# Substitutions in a minibinder against a bacterial hemerythrin-like domain-containing protein

Target sequence: MATKAPKRTKDDLKRAKQNALDLLKEDHQKVQKMFTAFSRLKEKGDPIDKENLVEETCLELLVHADLEEQVFYPAVRKAIHDPELMNEAKVEHGETRELIAQIQEMEAADELYNAKVTVLGEYVVHHIREEEDAMFPRILQSRLDLDELGDRMLARKEALLAEREAQ

Starting binder, 88 residues: MRDDFDDLVDDFVDSPRRQFFFLMRDAPGFSAEDRREAEEFFRRFREEVRRFFRENAGRMTEEEMLRRERRRYSEKRRELKRRLRARR

Folding the sequences together gives this model.
């Protein structure tokens, strides 16, 4: 193995047909599990383990938000013509990014750390519900090519992950 | 060729370094001075990890060396964040 070339595992083959919404739902489920794991660590966990989980969660959220802002939302704005819904999503992303920045300047011993991570999780759950319950049904009624969009989103996600590693 | 540990050290340190700056890119108040201090932190940490791996090769597995240094990184990152925050 001269490089870490991607191996097409059985799971990768199953995901070769994921459309744009499937990709986002997978990210949503991953992040929700991370917040569940945080709730288990919050009171009794090793502070280092807690900080590491929160860092990983914030990294996942930032990549997800970048992907939506750079690829997903522009395509959806054109397809569903609902600027109020899309503007609400943008505002929610802004609030999430700001709270992540605050958390990343803290450590687990800080008095408000647990509260801020808990509120971040609440913001994320609310945002996910708005997307999946309000936005996705409208997308499914549109003419947007979700397979083509999914391919673009996957390529962009891989580039964002590479930029994170190359930076 | 390269020492096997050089690649392991680079891979081990470069990822958390890039993740740190990725997380801080939008942080208000993250100054050029803060960036320089963080870069010096990662330069020093890389040398410490290299020394640790060379001193402990043959005494423990790579998996154990990575585990211990991951924990030590997390502790030192906490100290770095405190220093950067105190300046602001």
């Amino acid at each position: 193995m001269a490089t870490k070339a991607p191996k097409r595992t059985k799971d990768d083959l199953k995901r070769a047909k994921q459309n744009a919404l499937d990709l986002l739902k997978e990210d949503h489920q991953k992040v929700q599990k991370m917040f569940t794991a945080f709730s288990r660590l919050k009171e009794k966990g090793d502070p280092i383990d807690k900080e590491n989980l929160v860092e990983e969660t914030c990294l996942e959220l930032l990549v997800h938000a970048d992907l939506e802002e750079q690829v997903f939302y522009p395509a959806v704005r054109k397809a569903i013509h609902d600027p109020e819904l899309m503007n609400e999503a943008k505002v929610e992303h802004g609030e999430t990014r700001e709270l992540i920045a605050q958390i990343q300047e803290m450590e687990a011993a800080d008095e408000l750390y647990n509260a801020k991570v808990t509120v971040l999780g609440e913001y994320v759950v609310h945002h996910i519900r708005e997307e999946e319950d309000a936005m996705f049904p409208r997308i499914l009624q549109s003419r947007l090519d979700l397979d083509e969009l999914g391919d673009r989103m996957l390529a962009r996600k891989e580039a964002l992950l590479a930029e994170r590693e190359a930076q | 060729m390269r020492d096997d540990f050089d690649d392991l050290v680079d891979d081990f340190v470069d990822s958390p370094r890039r993740q740190f700056f990725f997380l801080m890119r939008d942080a208000p108040g993250f100054s050029a001075e803060d960036r320089r201090e963080a870069e010096e932190f990662f330069r020093r940490f890389r040398e410490e990890v290299r020394r640790f791996f060379r001193e402990n090769a043959g005494r423990m597995t790579e998996e154990e060396m990575l585990r211990r240094e991951r924990r030590r990184y997390s502790e030192k990152r906490r100290e770095l964040k405190r220093r950067l925050r105190a300046r602001r």

The site on this hemerythrin-like domain-containing protein is mostly helical and strongly acidic. Target Cys58, Leu59 and Leu62 form a hydrophobic patch, on which Gln19, Phe22 and Leu23 of the binder's first helix rest. The binder's third helix passes over target Ile48 and Asn52, pairing its arginines with target carboxylates that include Asp46, Glu51, Glu55 and Glu107.

All structures and outcomes here are computational, decided by prediction rather than by an assay. Substitutions always refer to the binder.

## Mutant 1: p.Arg17Asn, p.Arg18His

Following p.Arg17Asn and p.Arg18His, the complex is predicted to be about as stable as with the starting design, which is retained. Binder position 17, in the first helix, has no persistent target contact with either side chain. Binder His18 stays against target Glu165 and Gln167, exchanges Arg164 for Ala166, and hydrogen bonds to the Gln167 backbone. These gains and losses at the target's C terminus appear to balance.

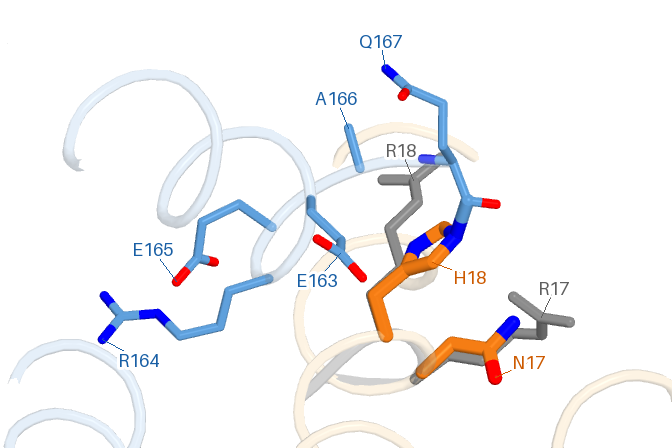
The p.Arg18His and p.Arg17Asn substitutions near target Glu163 to Gln167, with old side chains gray, new ones orange and target residues blue. Each close-up shows one of several predicted models, with close polar atoms joined by dashes; some don't hold up in repeat predictions, and the text doesn't count them.

## Mutant 2: p.Phe22Tyr, p.Arg78His

Compared with the best design so far, the binder carrying p.Phe22Tyr and p.Arg78His shows a predicted loss of affinity. Binder Tyr22 still covers target Leu59, Leu62 and Val63, and adds contact with Leu160 and a hydrogen bond to Asp66. In the third helix, binder Arg78 forms salt bridges with target Glu51 and Glu107, whereas the shorter, mostly neutral histidine only hydrogen bonds to Glu51. The lost charge pairing is the likelier cause.

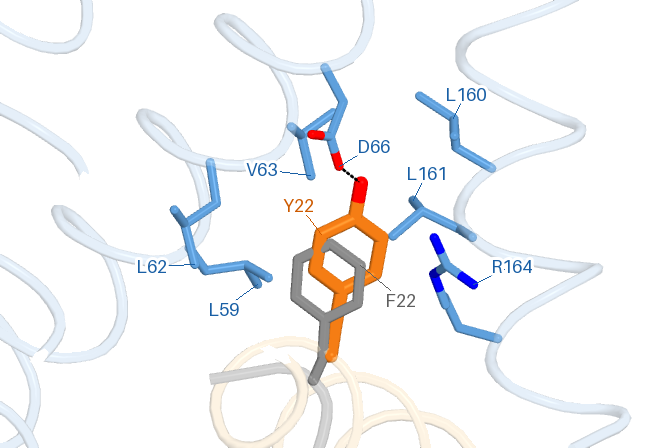
The p.Phe22Tyr substitution among target Leu59, Leu62, Val63, Asp66 and Leu160.

## Mutant 3: p.Ser15Gly, p.Arg17Leu, p.Arg82Lys

Modelling estimates that p.Ser15Gly, p.Arg17Leu and p.Arg82Lys together greatly diminish binding. Binder Gly15 loses the serine's contact with target Glu165 and may loosen the first helix, while binder Leu17 remains outside the interface. At binder position 82, a salt bridge to target Glu107 dwindles to a glancing contact. Lysine preserves the charge but may lack the reach of arginine.

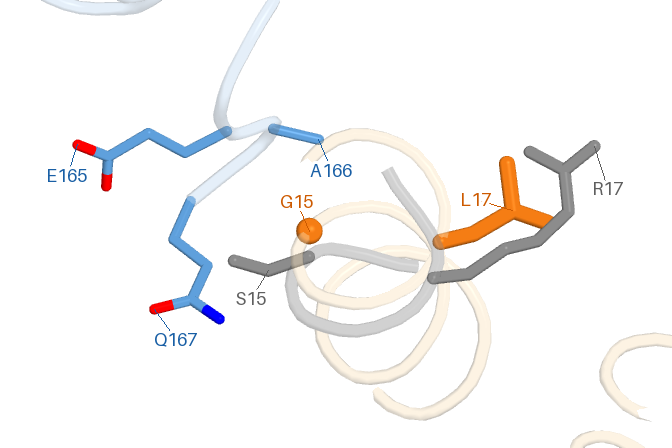
The p.Ser15Gly and p.Arg17Leu substitutions near target Glu165, Ala166 and Gln167.

## Mutant 4: p.Arg17Lys, p.Phe22Tyr

What p.Arg17Lys with p.Phe22Tyr does to predicted binding is essentially nothing, and neither is kept. Binder Lys17 does not engage the target. Binder Tyr22 again covers the hydrophobic patch and hydrogen bonds to target Asp66, with no evident net benefit. Because tyrosine is tolerated here, the loss in mutant 2 probably comes from p.Arg78His.

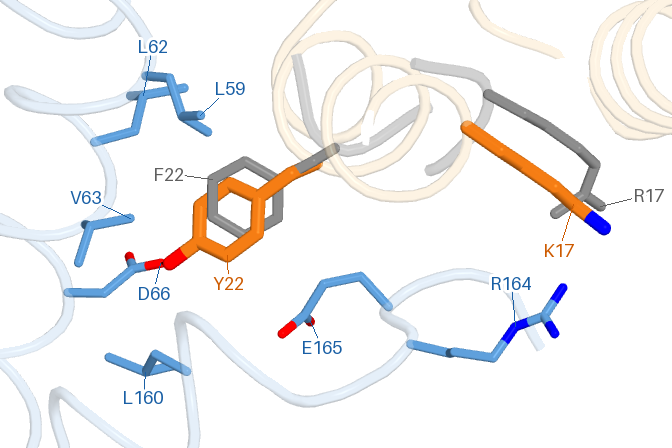
The p.Phe22Tyr and p.Arg17Lys substitutions with target Leu59, Leu62, Val63, Asp66 and Glu165.

## Mutant 5: p.Leu23Val, p.Lys81Phe

If p.Leu23Val and p.Lys81Phe are applied, binding is expected to fall sharply. Binder Leu23 lies against target Glu55, Cys58, Leu59 and Gln104, but the shorter valine meets only Ala101 and Gln104. Binder Phe81 rests on target Gln104 and Glu105, yet its ring cannot supply the lysine's hydrogen bonds to Gln104. The binder shifts on the target, perhaps because both contacting helices lose an anchor.

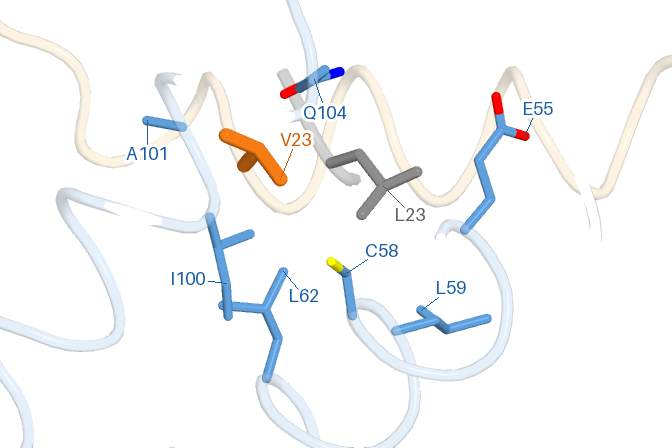
The p.Leu23Val substitution among target Glu55, Cys58, Leu59, Ala101 and Gln104.

## Mutant 6: p.Phe22Tyr, p.Ser31Thr, p.Arg78His

Following p.Phe22Tyr, p.Ser31Thr and p.Arg78His, the modelled complex is less stable. This repeats mutant 2 with an added change at binder position 31, in a loop, where neither residue makes lasting target contact. Binder His78 touches target Ile48 and hydrogen bonds to Glu51, but the arginine's salt bridges are again absent, supporting a need for positive charge here.

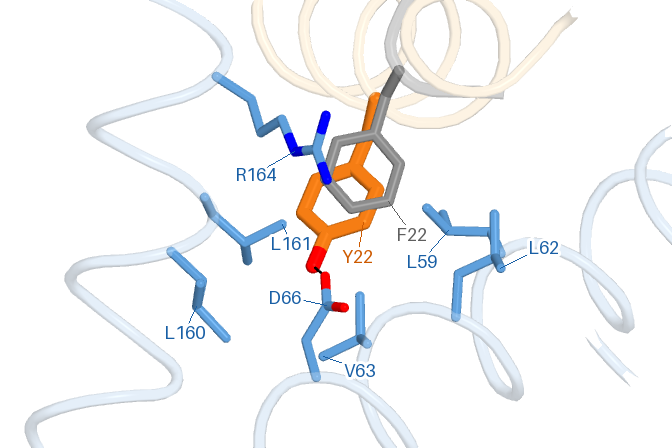
The p.Phe22Tyr substitution beside target Leu59, Leu62, Val63, Asp66 and Leu160.

## Mutant 7: p.Arg17Pro, p.Gln19His, p.Asp26Glu

Compared with the best design so far, the binder carrying p.Arg17Pro, p.Gln19His and p.Asp26Glu shows lower predicted affinity. Binder His19 preserves the contacts with target Leu59 and Arg164. Binder Glu26 keeps the salt bridge to target Arg97 and also reaches Leu62 and Ala101. These contacts do not explain the decline. Proline, which lacks a backbone amide hydrogen, may disturb the first helix even without touching the target.

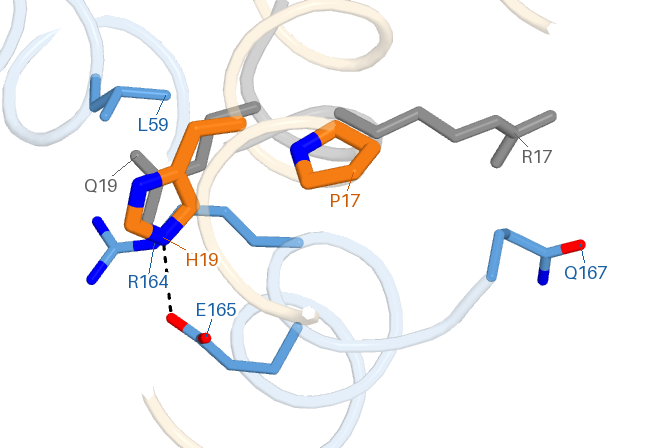
The p.Gln19His and p.Arg17Pro substitutions near target Leu59, Arg164, Glu165 and Gln167.

## Mutant 8: p.Gln19Ala, p.Arg71Asn, p.Arg85Leu

Modelling estimates that p.Gln19Ala, p.Arg71Asn and p.Arg85Leu severely weaken binding. Binder Ala19 retains contact with target Leu59 but not Arg164. Binder Asn71 still touches target Ile48 but no longer engages Asp46, and binder Leu85 exchanges salt bridges to target Glu107 and Asp110 for packing against Glu105. The binder changes position, plausibly because polar attachments are removed toward both ends of the third helix.

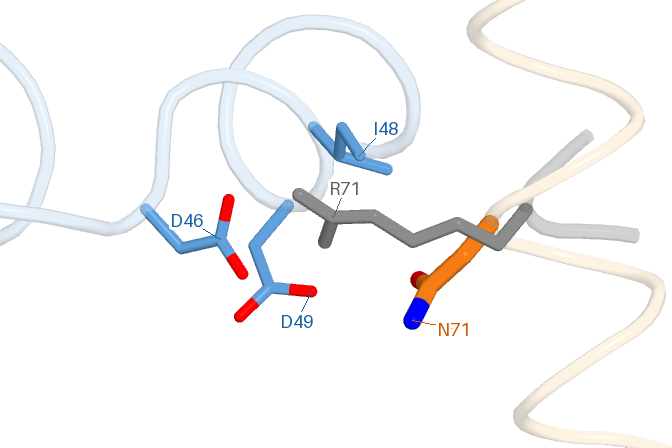
The p.Arg71Asn substitution beside target Asp46, Ile48 and Asp49.

## Mutant 9: p.Arg71Met, p.Arg82Trp, p.Arg85Lys

The predicted effect of p.Arg71Met, p.Arg82Trp and p.Arg85Lys is to reduce binding greatly. The mutant cannot be placed reliably on the target, so its contacts are unknown. The original arginines pair with target Asp46, Glu107 and Asp110. Methionine and tryptophan cannot form such salt bridges and lysine is shorter, so the third helix probably matches this acidic surface less well.

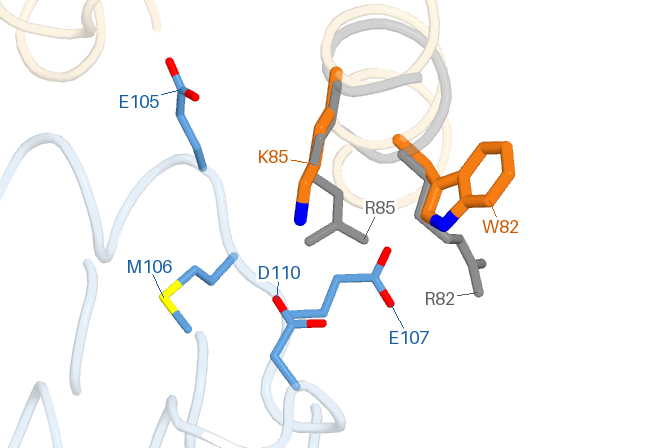
The p.Arg85Lys and p.Arg82Trp substitutions with target Glu105, Met106, Glu107 and Asp110.

## Mutant 10: p.Ser74Arg, p.Lys81Tyr, p.Arg85Ser

If p.Ser74Arg, p.Lys81Tyr and p.Arg85Ser are applied, predicted binding drops steeply. The binder's placement is again uncertain. Binder Ser74 sits against target Ile48 and hydrogen bonds to Asn52, in a space that may be too tight for arginine. The other substitutions remove the lysine that bonds to target Gln104 and the arginine that pairs with Glu107 and Asp110, so each could contribute.

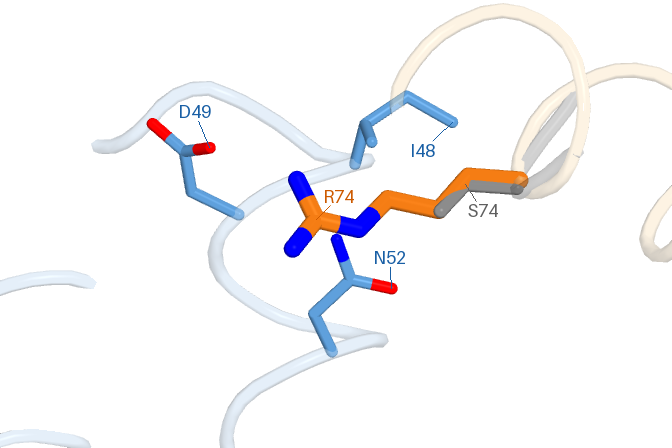
The p.Ser74Arg substitution, laid onto the earlier design's pose, near target Ile48, Asp49 and Asn52.

## Mutant 11: p.Gln19Arg, p.Ala27Gln

Following p.Gln19Arg and p.Ala27Gln, the complex is predicted to be more stable, and this mutant becomes the best design so far. Binder Arg19 maintains packing against target Leu59 and adds salt bridges to Glu56 and Glu165, although it approaches the like charge of Arg164. In the loop after the first helix, binder Ala27 only grazes target Glu105, whereas glutamine reaches Ala101 and hydrogen bonds to its backbone. Either substitution, or both, may account for the gain.

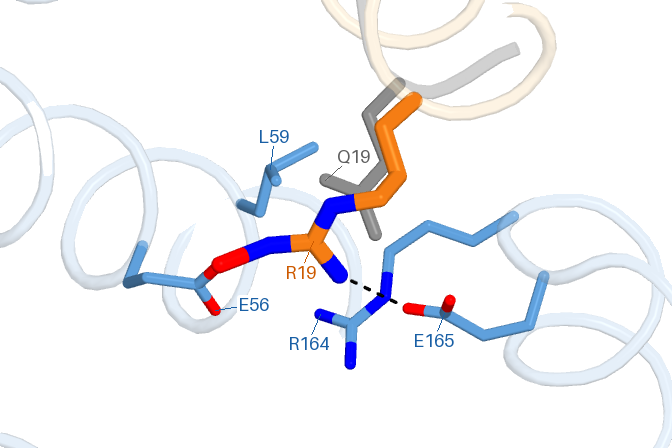
The p.Gln19Arg substitution among target Glu56, Leu59, Arg164 and Glu165.

## Mutant 12: p.Arg25Ile, p.Asp26Thr, p.Arg78Gln

Compared with the best design so far, the binder carrying p.Arg25Ile, p.Asp26Thr and p.Arg78Gln shows a large loss of predicted affinity. No dependable arrangement of the complex emerges. Before substitution, binder Arg25, Asp26 and Arg78 pair with target Asp66, Arg97 and Glu51, respectively. All the replacements are neutral, which presumably weakens charge pairing on both contacting helices at once.

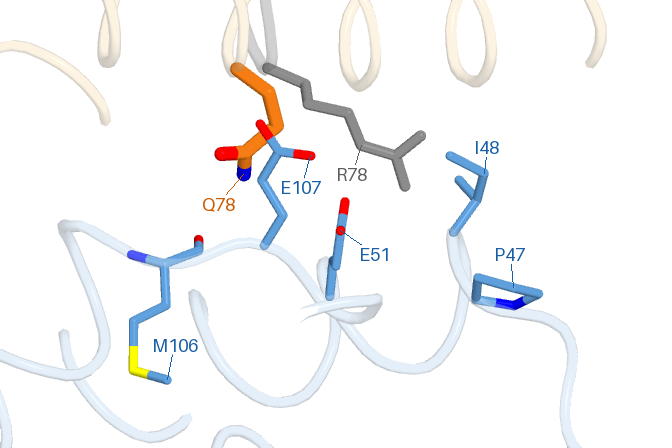
The p.Arg78Gln substitution with target Pro47, Ile48, Glu51, Met106 and Glu107.

## Mutant 13: p.Ser74Gly

Modelling estimates that p.Ser74Gly boosts binding over mutant 11, and the substitution is carried forward. Glycine gives up the serine's hydrogen bond to target Asn52 and only brushes Ile48 and Asn52, so the local contacts do not explain the gain. Removing the side chain may let the binder settle differently. Consistent with this, binder Arg18 gains a hydrogen bond to the backbone of target Leu161, while binder Arg19 leaves the positive charge of target Arg164 and lies along Glu55 and Glu56.

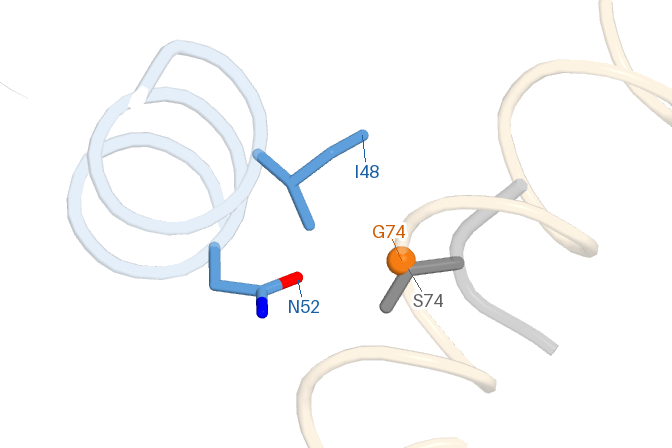
The p.Ser74Gly substitution beside target Ile48 and Asn52.

## Mutant 14: p.Arg19Ala

Relative to the best design so far, p.Arg19Ala does essentially nothing to predicted binding, and arginine is retained. Alanine loses the contacts with target Glu55 and Glu56 but still touches Leu59. Meanwhile, binder Arg77 replaces binder Lys81 in a salt bridge to target Glu55. The long side chain at binder position 19 thus seems dispensable in this background.

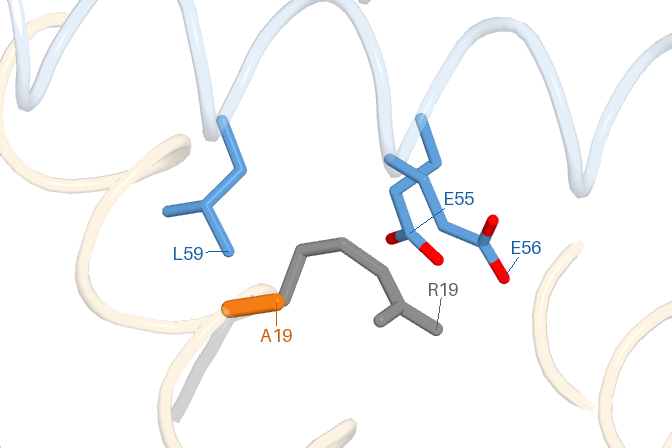
The p.Arg19Ala substitution beside target Glu55, Glu56 and Leu59.

## Mutant 15: p.Leu23Thr, p.Arg70His

If p.Leu23Thr and p.Arg70His are applied, binding is expected to go down markedly. Binder Thr23 loses the leucine's contacts with target Glu55 and Gln104, and brings a polar side chain against Cys58, Leu59 and Leu62. In the third helix, binder His70 makes a hydrogen bond to target Glu56 in place of a salt bridge. Together with mutant 5, this suggests that short, branched residues suit binder position 23 poorly, although neither mutant isolates that effect.

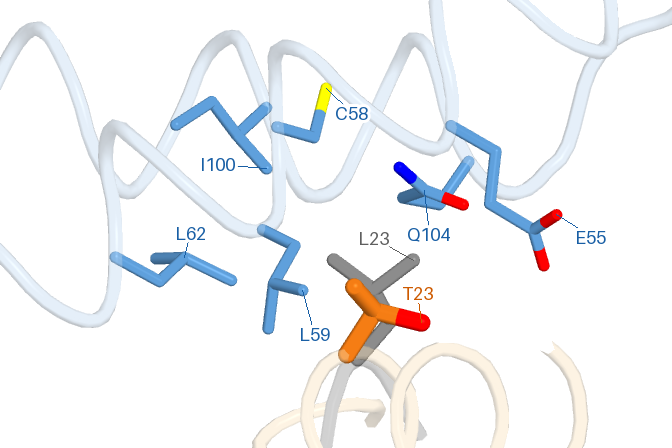
The p.Leu23Thr substitution among target Glu55, Cys58, Leu59, Leu62 and Gln104.

## Mutant 16: p.Arg18Lys, p.Arg19Glu, p.Arg77Lys

Following p.Arg18Lys, p.Arg19Glu and p.Arg77Lys, the modelled complex is far less stable. Binder Lys18 touches target Ala162 and Glu163 instead of bonding to the Leu161 backbone. Binder Lys77 pairs with target Glu55 but loses the links to Glu51 and Asn52 made by arginine's broader guanidinium group. Binder Glu19 touches only target Leu59. Since alanine does the same without penalty, any cost at this position may reflect repulsion from target Glu55 and Glu56.

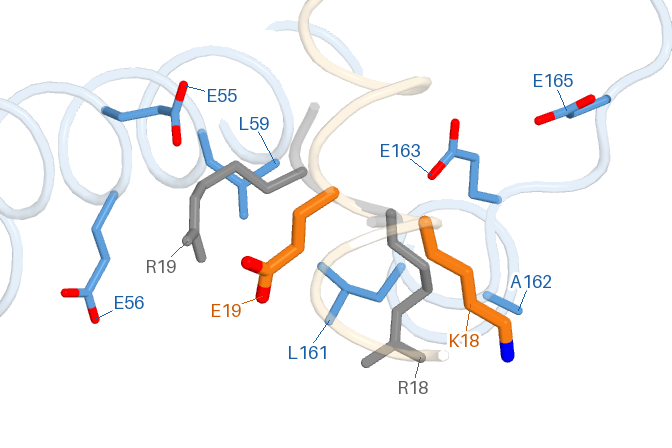
The p.Arg18Lys and p.Arg19Glu substitutions with target Glu55, Glu56, Leu59, Leu161, Ala162 and Glu163.

## Mutant 17: p.Asp11Glu, p.Phe22Ile, p.Arg71His

Compared with the best design so far, the binder carrying p.Asp11Glu, p.Phe22Ile and p.Arg71His shows a gain in predicted affinity, and all three are kept. Binder position 11 stays clear of the interface. Binder Ile22 retains target Leu59 but exchanges Leu62 and Val63 for Leu161, Arg164 and Glu165. Nearby, binder Arg17 and Arg18 gain salt bridges to target Glu165 and Glu158, respectively. Binder His71 remains against target Ile48 and holds Asp46 by a hydrogen bond instead of a salt bridge. Closer engagement of the target's C-terminal helix may underlie the gain, but no single substitution can be credited.

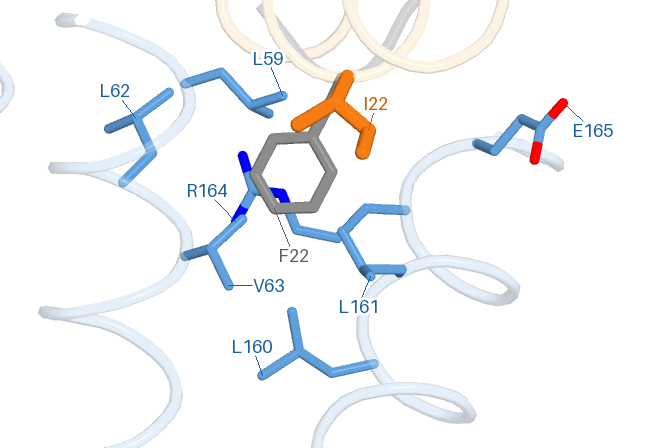
The p.Phe22Ile substitution among target Leu59, Leu62, Val63, Leu161, Arg164 and Glu165.

## The final design and what the target favors

Mutant 17 is the best design overall, with a confidently modelled interface and much stronger predicted binding than the start. It carries p.Asp11Glu, p.Gln19Arg, p.Phe22Ile, p.Ala27Gln, p.Arg71His and p.Ser74Gly.

Final binder: MRDDFDDLVDEFVDSPRRRFFILMRDQPGFSAEDRREAEEFFRRFREEVRRFFRENAGRMTEEEMLRRERHRYGEKRRELKRRLRARR

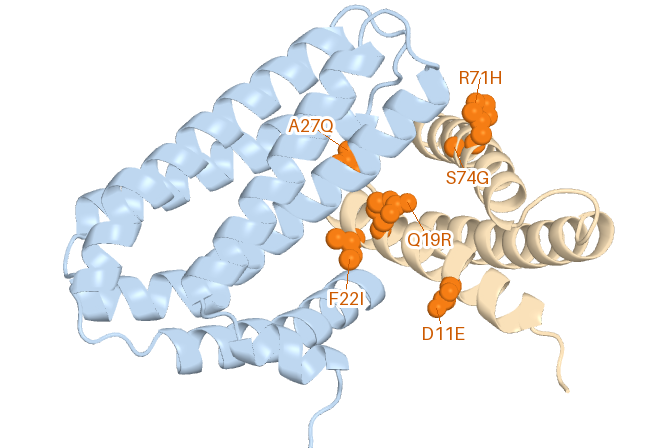
The whole final complex, with the target pale blue, the binder pale orange and side chains that differ from the start as orange spheres.

The predictions favor a positively charged third helix along the target's acidic surface. Binder Arg70, Arg77, Arg78, Arg82 and Arg85 collectively pair with target Glu51, Glu56 and Glu107, while binder Lys81 bonds to target Glu55 and Gln104. Every mutant altering one of these fares worse, even with lysine replacing arginine, though always alongside other substitutions. Binder position 74 favors glycine over serine, and position 71 accepts a histidine that still engages target Asp46.

On the binder's first helix, the predictions favor leucine at 23 and a hydrophobic side chain at 22, which need not be aromatic. Arginines at 17 and 18 complement the target's C-terminal glutamates in the final design, position 19 accepts arginine or alanine, and glutamine at loop position 27 reaches the target backbone. The predictions disfavor combinations that put proline at binder position 17 or glycine at 15, shorten the leucine at 23, add negative charge at 19 or bulk at 74, or strip salt bridges from the third helix's contacts with target Glu51 and Glu107.